User: The target is a bacterial repeat domain-containing protein from Albitalea terrae, possibly just one domain of it: MAASCGGGGSDAGSPPFGTAGSGGLSPTKPTTPTSGTQALTVTVIGSGSVISSPAGVNCTSVCTTSFSRGTLVQLTATPGTGVTFSGWTGDCTGQSCSVSMTTDHKVVATFQ

The starting design is an 84-residue minibinder: SYDDEELKKRAREMIEKYKETVEEGDEDKIEELVDGMTKEDYDEMVDVIIELAMRAKDDEEIEELFEEMAKIFIPIHKAMKKKS

Predicted structure:
């Protein structure tokens, strides 16, 4: 069963990112890439909830969740009883929110 | 990043600046207020709200400031949407 892109095989050959030439064994270390996670802070104003895909955010007030660097996170706002989703602010705007976790992100979902 | 006292100071300044207009509930005045706000003003308000929210459980004053900022933000956000 193929995942979304590229996948014929069940284990993608891992692309080792960067091939170290092995002239001498340098012991270390590189410039450290980003540590591997980035924080997404979601703040909810009003009555509602926010859920993410991939899973990690399930928030009714304020949450900070970490995702692996490079993850594309899609946020879905679900209004509570009697209110509507007013929109996103912060690193998202308008009625839909999708952020790439290449840096920390902060968003506000407002329900009224 | 804010320290707690700077965050509280900025929140109080924003509340004092906007609260009277918003509490009157006059949509025309709120729209006029929003027309006078720069994008930087609005972005700072959003940033302050987020910082208050993250710290509200640790400090009762910050929780109160967050509640006040949220009350102010809802009508301002509504007016911003109406303009666009």
């Amino acid at each position: 069963m193929a995942a979304s892109c590229g996948g014929g095989g069940s284990d993608a050959g891992s692309p080792p990112f960067g091939t170290a030439g092995s002239g001498g064994l340098s012991p270390t270390k590189p410039t450290t890439p980003t540590s591997g996670t980035q924080a997404l802070t979601v703040t909810v104003i009003g009555s509602g909830s926010v859920i993410s895909s991939p899973a990690g955010v399930n928030c009714t007030s304020v949450c900070t969740t970490s995702f692996s660097r490079g993850t594309l996170v899609q946020l879905t706002a679900t209004p509570g009883t009697g209110v509507t989703f007013s929109g996103w602010t912060g690193d998202c705007t308008g009625q839909s929110c999708s952020v790439s976790m290449t840096t920390d992100h902060k968003v506000v979902a407002t329900f009224q | 990043s804010y320290d707690d006292e700077e965050l509280k100071k900025r929140a109080r300044e924003m509340i004092e600046k906007y609260k009277e207009t918003v509490e009157e509930g006059d949509e025309d005045k709120i729209e006029e207020l929003v027309d006078g706000m720069t994008k930087e003003d609005y972005d700072e308000m959003v940033d302050v709200i987020i910082e208050l929210a993250m710290r509200a459980k640790d400090d009762e004053e910050i929780e109160e400031l967050f509640e006040e900022m949220a009350k102010i933000f809802i009508p301002i956000h509504k007016a911003m949407k109406k303009k666009s």

Where do the two meet?

Model: Binder helices 3 and 4 lie across a site made mostly of strands and rich in threonine. On helix 3, Ile50 rests against target Lys106 and Val108, while Asp47 and Glu51 form salt bridges with that lysine. On helix 4, Phe73 covers target Ile45, Thr89 and Thr110, Ile74 meets target Ile45 and Gln112, and His77 and Lys81 hydrogen-bond to target Ser86. All structures and outcomes here are model predictions, with no experimental test behind them.

User: Call the best design so far the reference, beginning with this one. What does the binder replacement K57A do?

Model: It is expected to leave affinity about the same. Position 57 is on helix 3, and neither lysine nor alanine keeps in contact with the target there. The reference retains Lys57.

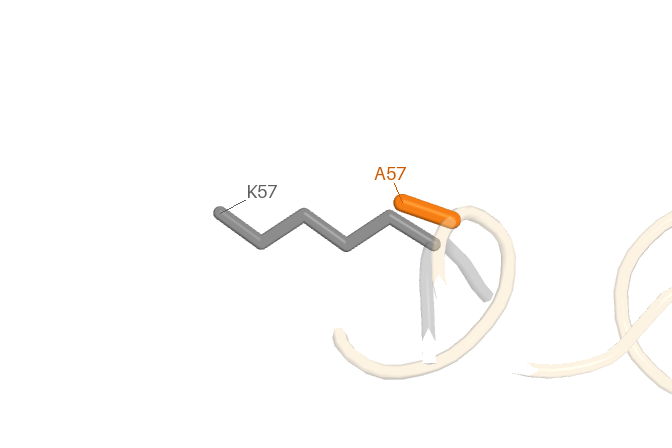
K57A is shown with the old side chain gray and the new one orange; target residues, blue in close-ups, are too distant to appear. Dashes in these pictures mark polar contacts in a single prediction; a bond that most other predictions lack is treated as absent in the text.

User: What about F66Y?

Model: Predicted affinity hardly moves. Phe66, on helix 4, leans on target Thr43, whereas tyrosine only grazes target Thr43, Val44 and Ile45. Its added hydroxyl gains no hydrogen bond to the target, and Phe66 stays.

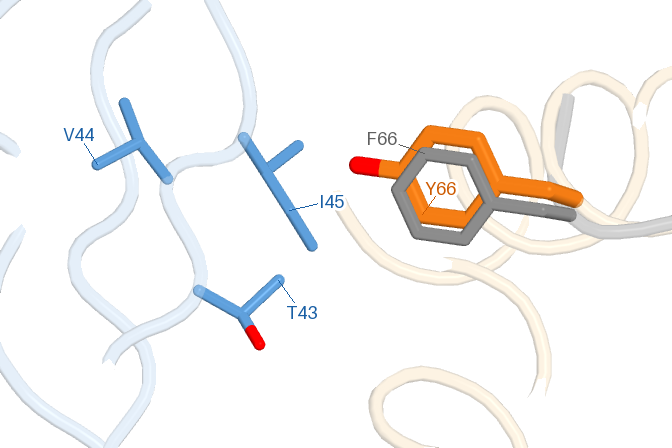
F66Y is shown beside target Thr43, Val44 and Ile45.

User: And F66Y together with F73N?

Model: This mutant is expected to reduce affinity sharply, and is dropped. It cannot be placed reliably on the target, so its contacts are unknown. Since F66Y alone is tolerated, F73N is the likely cause: a short, polar asparagine probably cannot cover target Ile45, Thr89 and Thr110 as the ring does.

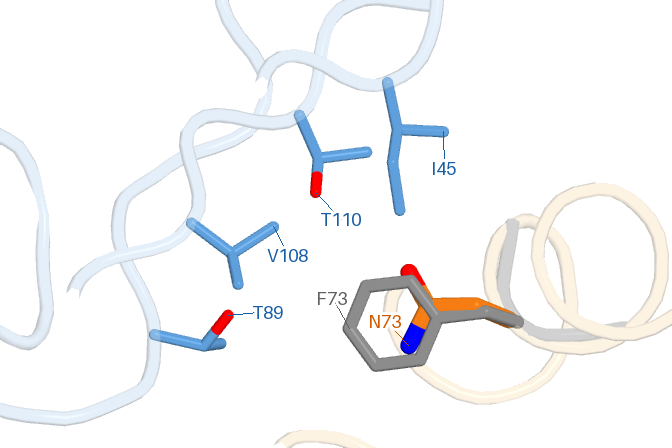
F73N is laid onto the earlier design's pose, with target Ile45, Thr89, Val108 and Thr110.

User: How does D47P with F66H fare?

Model: The pair is expected to reduce affinity greatly, so the reference stands. The binder gives up the Asp47 salt bridge to target Lys106 and changes the ring next to target Thr43, and no dependable bound arrangement emerges. Proline lacks a backbone amide hydrogen and may distort helix 3, but the two effects cannot be separated.

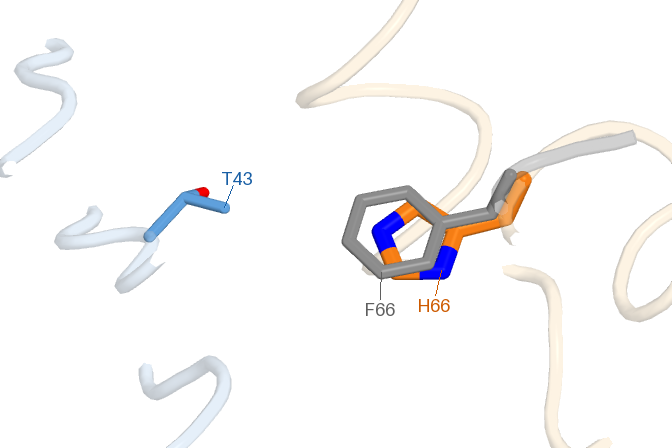
F66H is shown with target Thr43.

User: What happens with I50M and I74E?

Model: They are expected to reduce affinity by a wide margin, and neither is kept. Ile50 normally sits against target Lys106 and Val108, and Ile74 against target Ile45 and Gln112; where the mutant sits is uncertain. A longer side chain at 50 or a charge beside the nonpolar Ile45 could each be responsible.

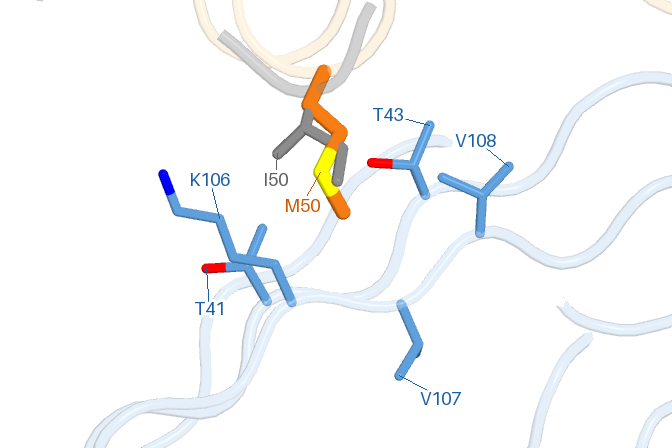
I50M is shown among target Thr41, Thr43, Lys106, Val107 and Val108.

User: And I50Q alone?

Model: By itself it is expected to reduce affinity severely, so Ile50 remains. Again the binder has no trustworthy placement. Glutamine's long, polar side chain may fit poorly in the space isoleucine fills beside target Lys106 and Val108.

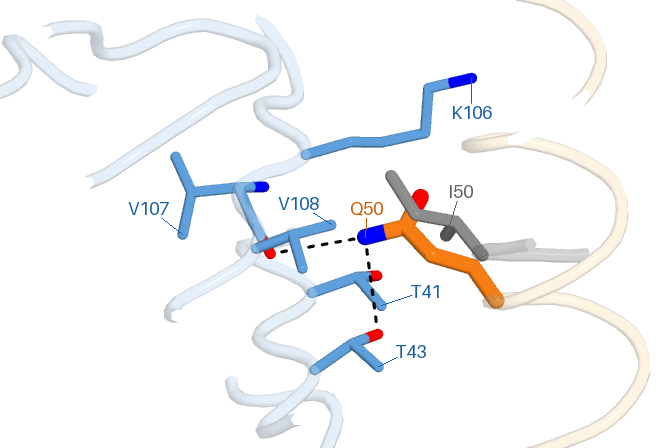
I50Q is shown with target Thr41, Thr43, Lys106, Val107 and Val108.

User: What do Y42M and H77V do?

Model: Together they are expected to enhance affinity, and this mutant becomes the reference. On helix 3, Met42 lets go of target Thr89, which tyrosine touches. On helix 4, Val77 loses histidine's hydrogen bond to target Ser86 but nestles against that serine, Gly87, Thr89 and Thr110. A compact nonpolar group plausibly suits these small target residues, although neither replacement can be credited alone.

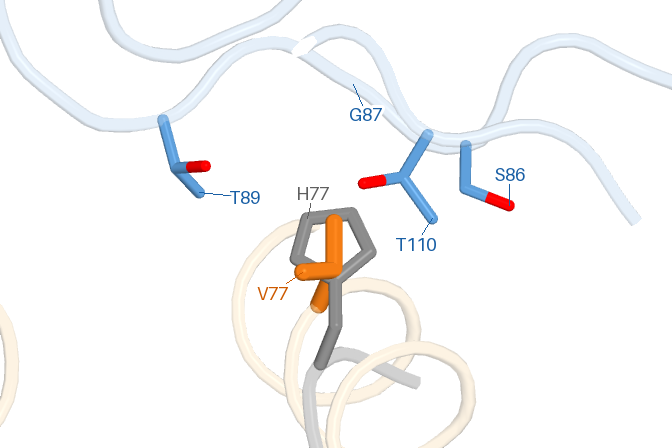
H77V is shown facing target Ser86, Gly87, Thr89 and Thr110.

User: From there, what about F66P with F73L?

Model: This combination is expected to reduce affinity and is set aside. Binder position 66 only skims target Ile45, before and after. Leu73 holds on to target Thr89 but loses Ile45, while binder Ile50 picks up target Thr41. The cost could come from proline straining helix 4, from the lost packing, or from both.

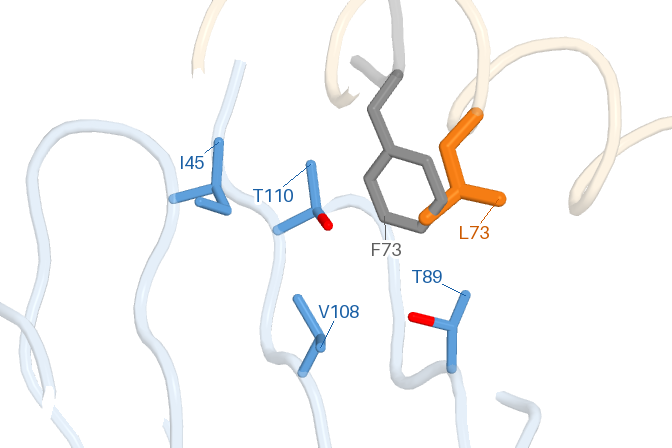
F73L is shown near target Ile45, Thr89, Val108 and Thr110.

User: How does F66W compare?

Model: Affinity is expected to hold steady. Phenylalanine brushes target Ile45, and the larger tryptophan merely brushes Val44 as well. The position seems too peripheral for extra bulk to help, so Phe66 is retained.

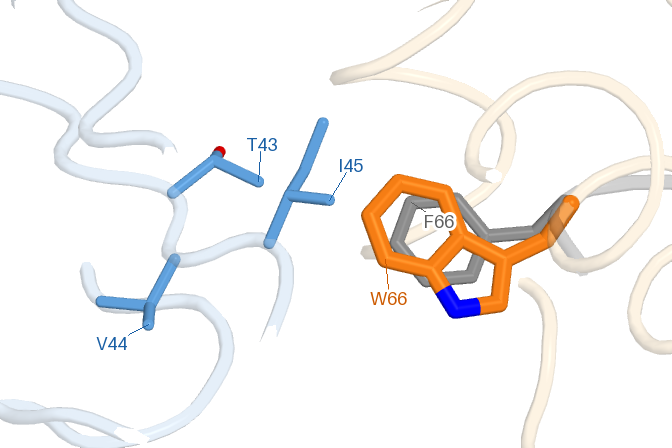
F66W is shown alongside target Thr43, Val44 and Ile45.

User: And F73L with I74V?

Model: No real change in affinity is predicted, and the reference stays. Leu73 makes only glancing contacts, Val74 loses target Ile45, and Val77 loses target Thr89. However, binder Met42 and Val46 now reach Thr89, and binder Ala70 reaches Ile45, which may compensate. Leucine can evidently be tolerated at 73, casting suspicion on proline in the F66P and F73L mutant without proving it responsible.

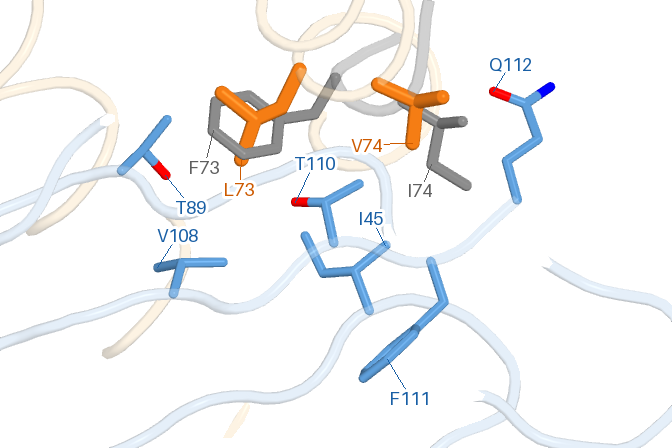
I74V and F73L are shown with target Ile45, Thr89, Val108, Thr110, Phe111 and Gln112.

User: What is the effect of I49Q?

Model: It is expected to reduce affinity, so Ile49 is kept on helix 3. Both side chains lie against target Ile45, and binder Phe73 even gains target Val108, so the contacts alone do not explain the loss. Possibly a polar amide is a poorer partner for that hydrocarbon side chain.

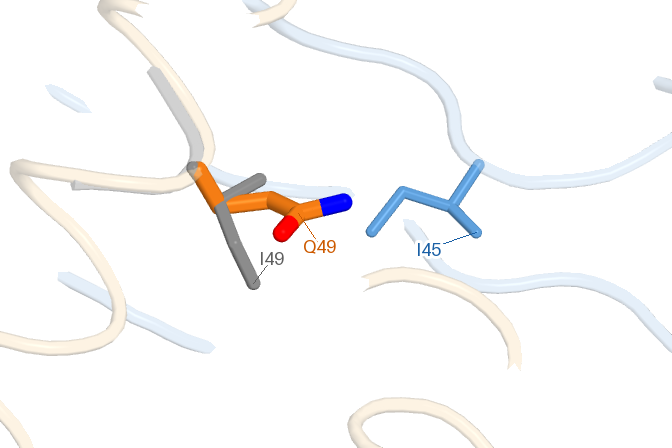
I49Q is shown next to target Ile45.

User: What about I50S?

Model: Expected affinity is roughly level with the reference, which keeps Ile50. Serine trades packing against target Lys106 and Val108 for a hydrogen bond to target Thr43. Meanwhile binder Val46 settles onto target Thr89 and Val108, and binder Asp43 comes near the similarly charged target Asp91. The gains and losses may cancel.

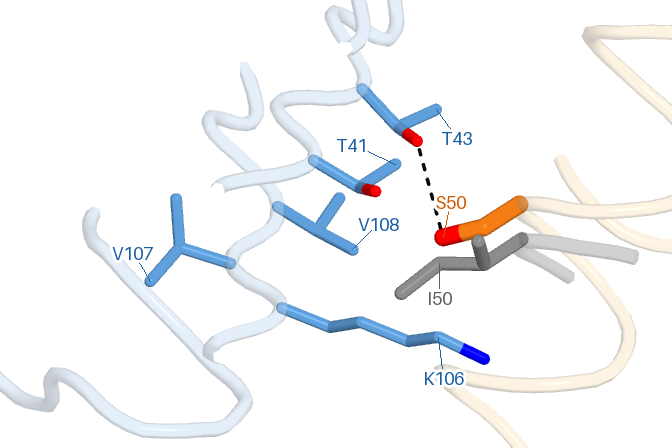
I50S is shown amid target Thr41, Thr43, Lys106, Val107 and Val108.

User: And D47E?

Model: It should make little difference to predicted affinity, and is not adopted. The salt bridge to target Lys106 fades to a faint contact with the longer glutamate, suggesting that this particular bridge is not essential.

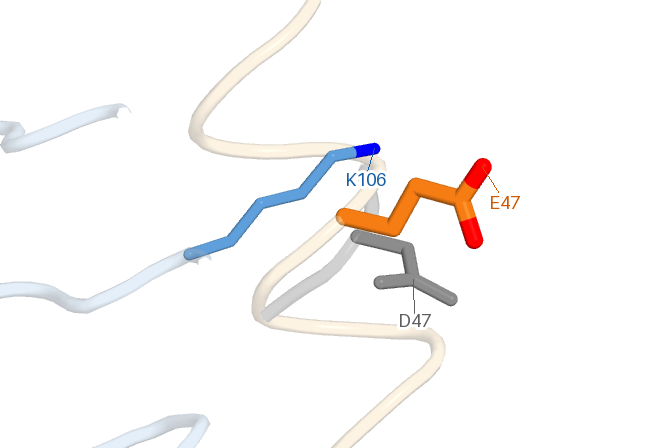
D47E is shown with target Lys106.

User: What does D3S do?

Model: Affinity is expected to be essentially unaffected. Binder position 3 lies in a loop and has no lasting contact with the target as either residue. Asp3 stays.

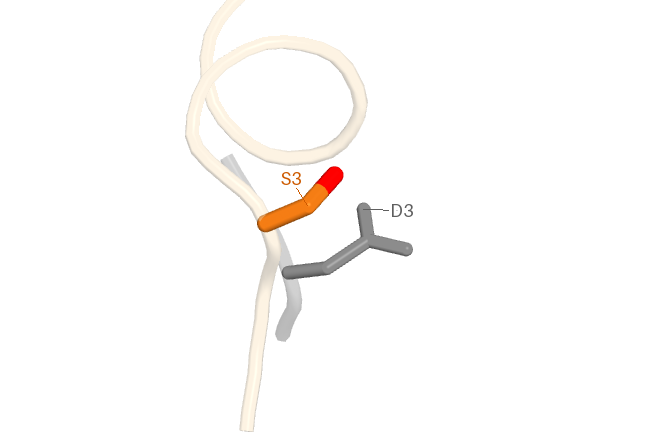
D3S is shown with no target residue near enough to draw.

User: How about F66Y with K81A?

Model: The modelled affinity is much the same, so neither is carried forward. Tyr66 touches the target only lightly, Ala81 retains little of lysine's contact with target Ser86, and binder Phe73 gains target Val108. A long side chain at 81 appears dispensable here.

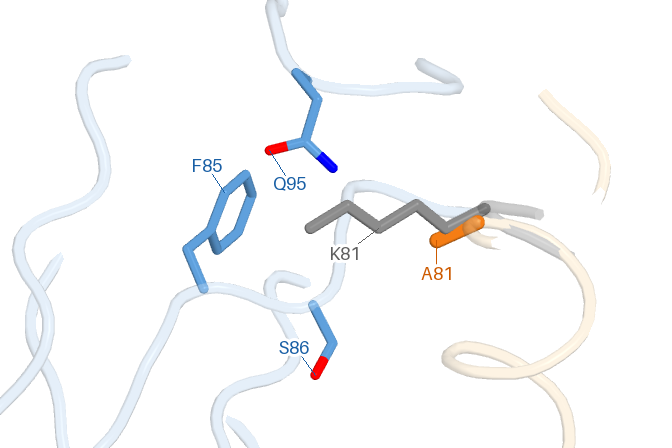
K81A is shown near target Phe85, Ser86 and Gln95.

User: What comes of F73H?

Model: This replacement is expected to enhance affinity and joins the reference. Histidine preserves the packing against target Ile45 and Thr89 and adds a hydrogen bond to Thr89. Binder Ala70 also gains Ile45, while Val77 loses Thr89. The likely advantage is a flat ring that can also pair with a hydroxyl: leucine offers neither feature, and asparagine offers polarity without the ring.

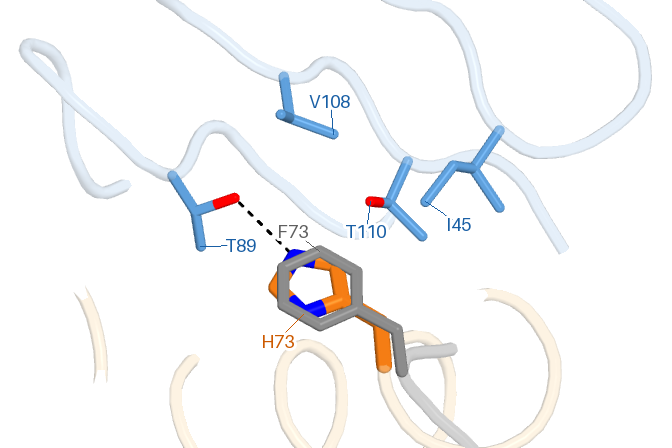
F73H is shown against target Ile45, Thr89, Val108 and Thr110.

User: And I50T?

Model: Threonine is expected to enhance affinity, making this mutant the reference. It gives up target Val108 but stays against Lys106, adds Thr41 and hydrogen-bonds to Thr43. It seems to combine serine's hydroxyl with some of isoleucine's branched bulk, without the length of glutamine or methionine.

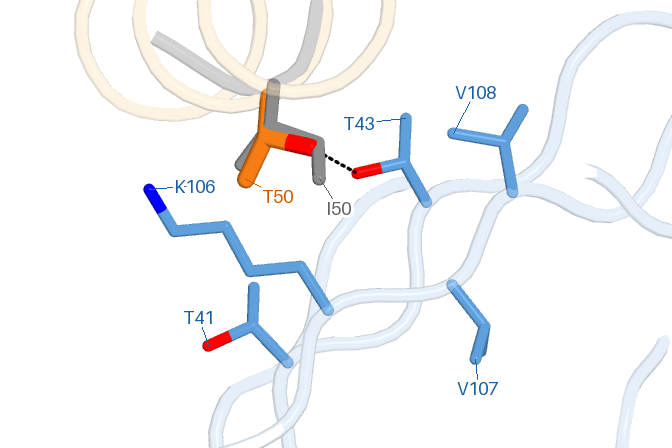
I50T is shown surrounded by target Thr41, Thr43, Lys106, Val107 and Val108.

User: Which design is best overall?

Model: The one carrying Y42M, I50T, F73H and H77V, whose interface is predicted with confidence. Together these replacements are expected to enhance affinity greatly over the start.

Its sequence is: SYDDEELKKRAREMIEKYKETVEEGDEDKIEELVDGMTKEDMDEMVDVITELAMRAKDDEEIEELFEEMAKIHIPIVKAMKKKS

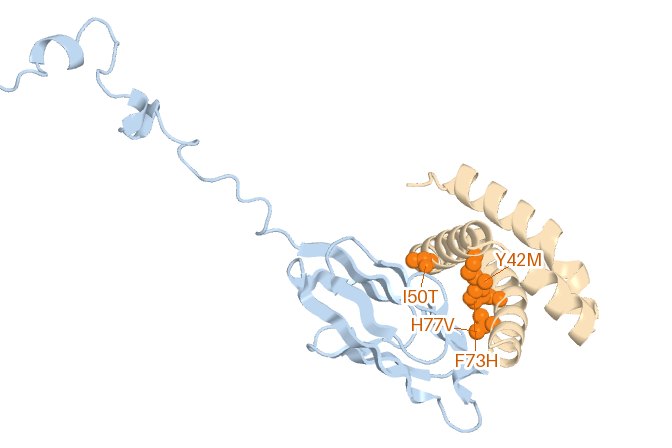
The whole final complex is shown with the target pale blue, the binder pale orange and the side chains that differ from the start as orange spheres.

User: So what does this target want from a binder?

Model: The predictions favor close packing from helices 3 and 4, combined with hydrogen bonds to the target's threonines. Binder position 50 does best with a short, branched, hydroxyl-bearing side chain facing target Thr43, and position 73 with a hydrogen-bonding ring facing target Thr89. Nonpolar residues at 49 and 74 suit target Ile45. Valine at 77, by target Ser86 and Gly87, is favored together with methionine at 42, which reaches Thr89 in the best design. Acidic residues at 47 and 51 complement target Lys106.

The predictions argue against glutamine at 49 or 50 and probably asparagine at 73. Proline within either helix, methionine at 50 and glutamate at 74 are also suspect, though seen only in paired replacements. The changes tried at binder positions 3, 57, 66 and 81 bring no expected gain in affinity.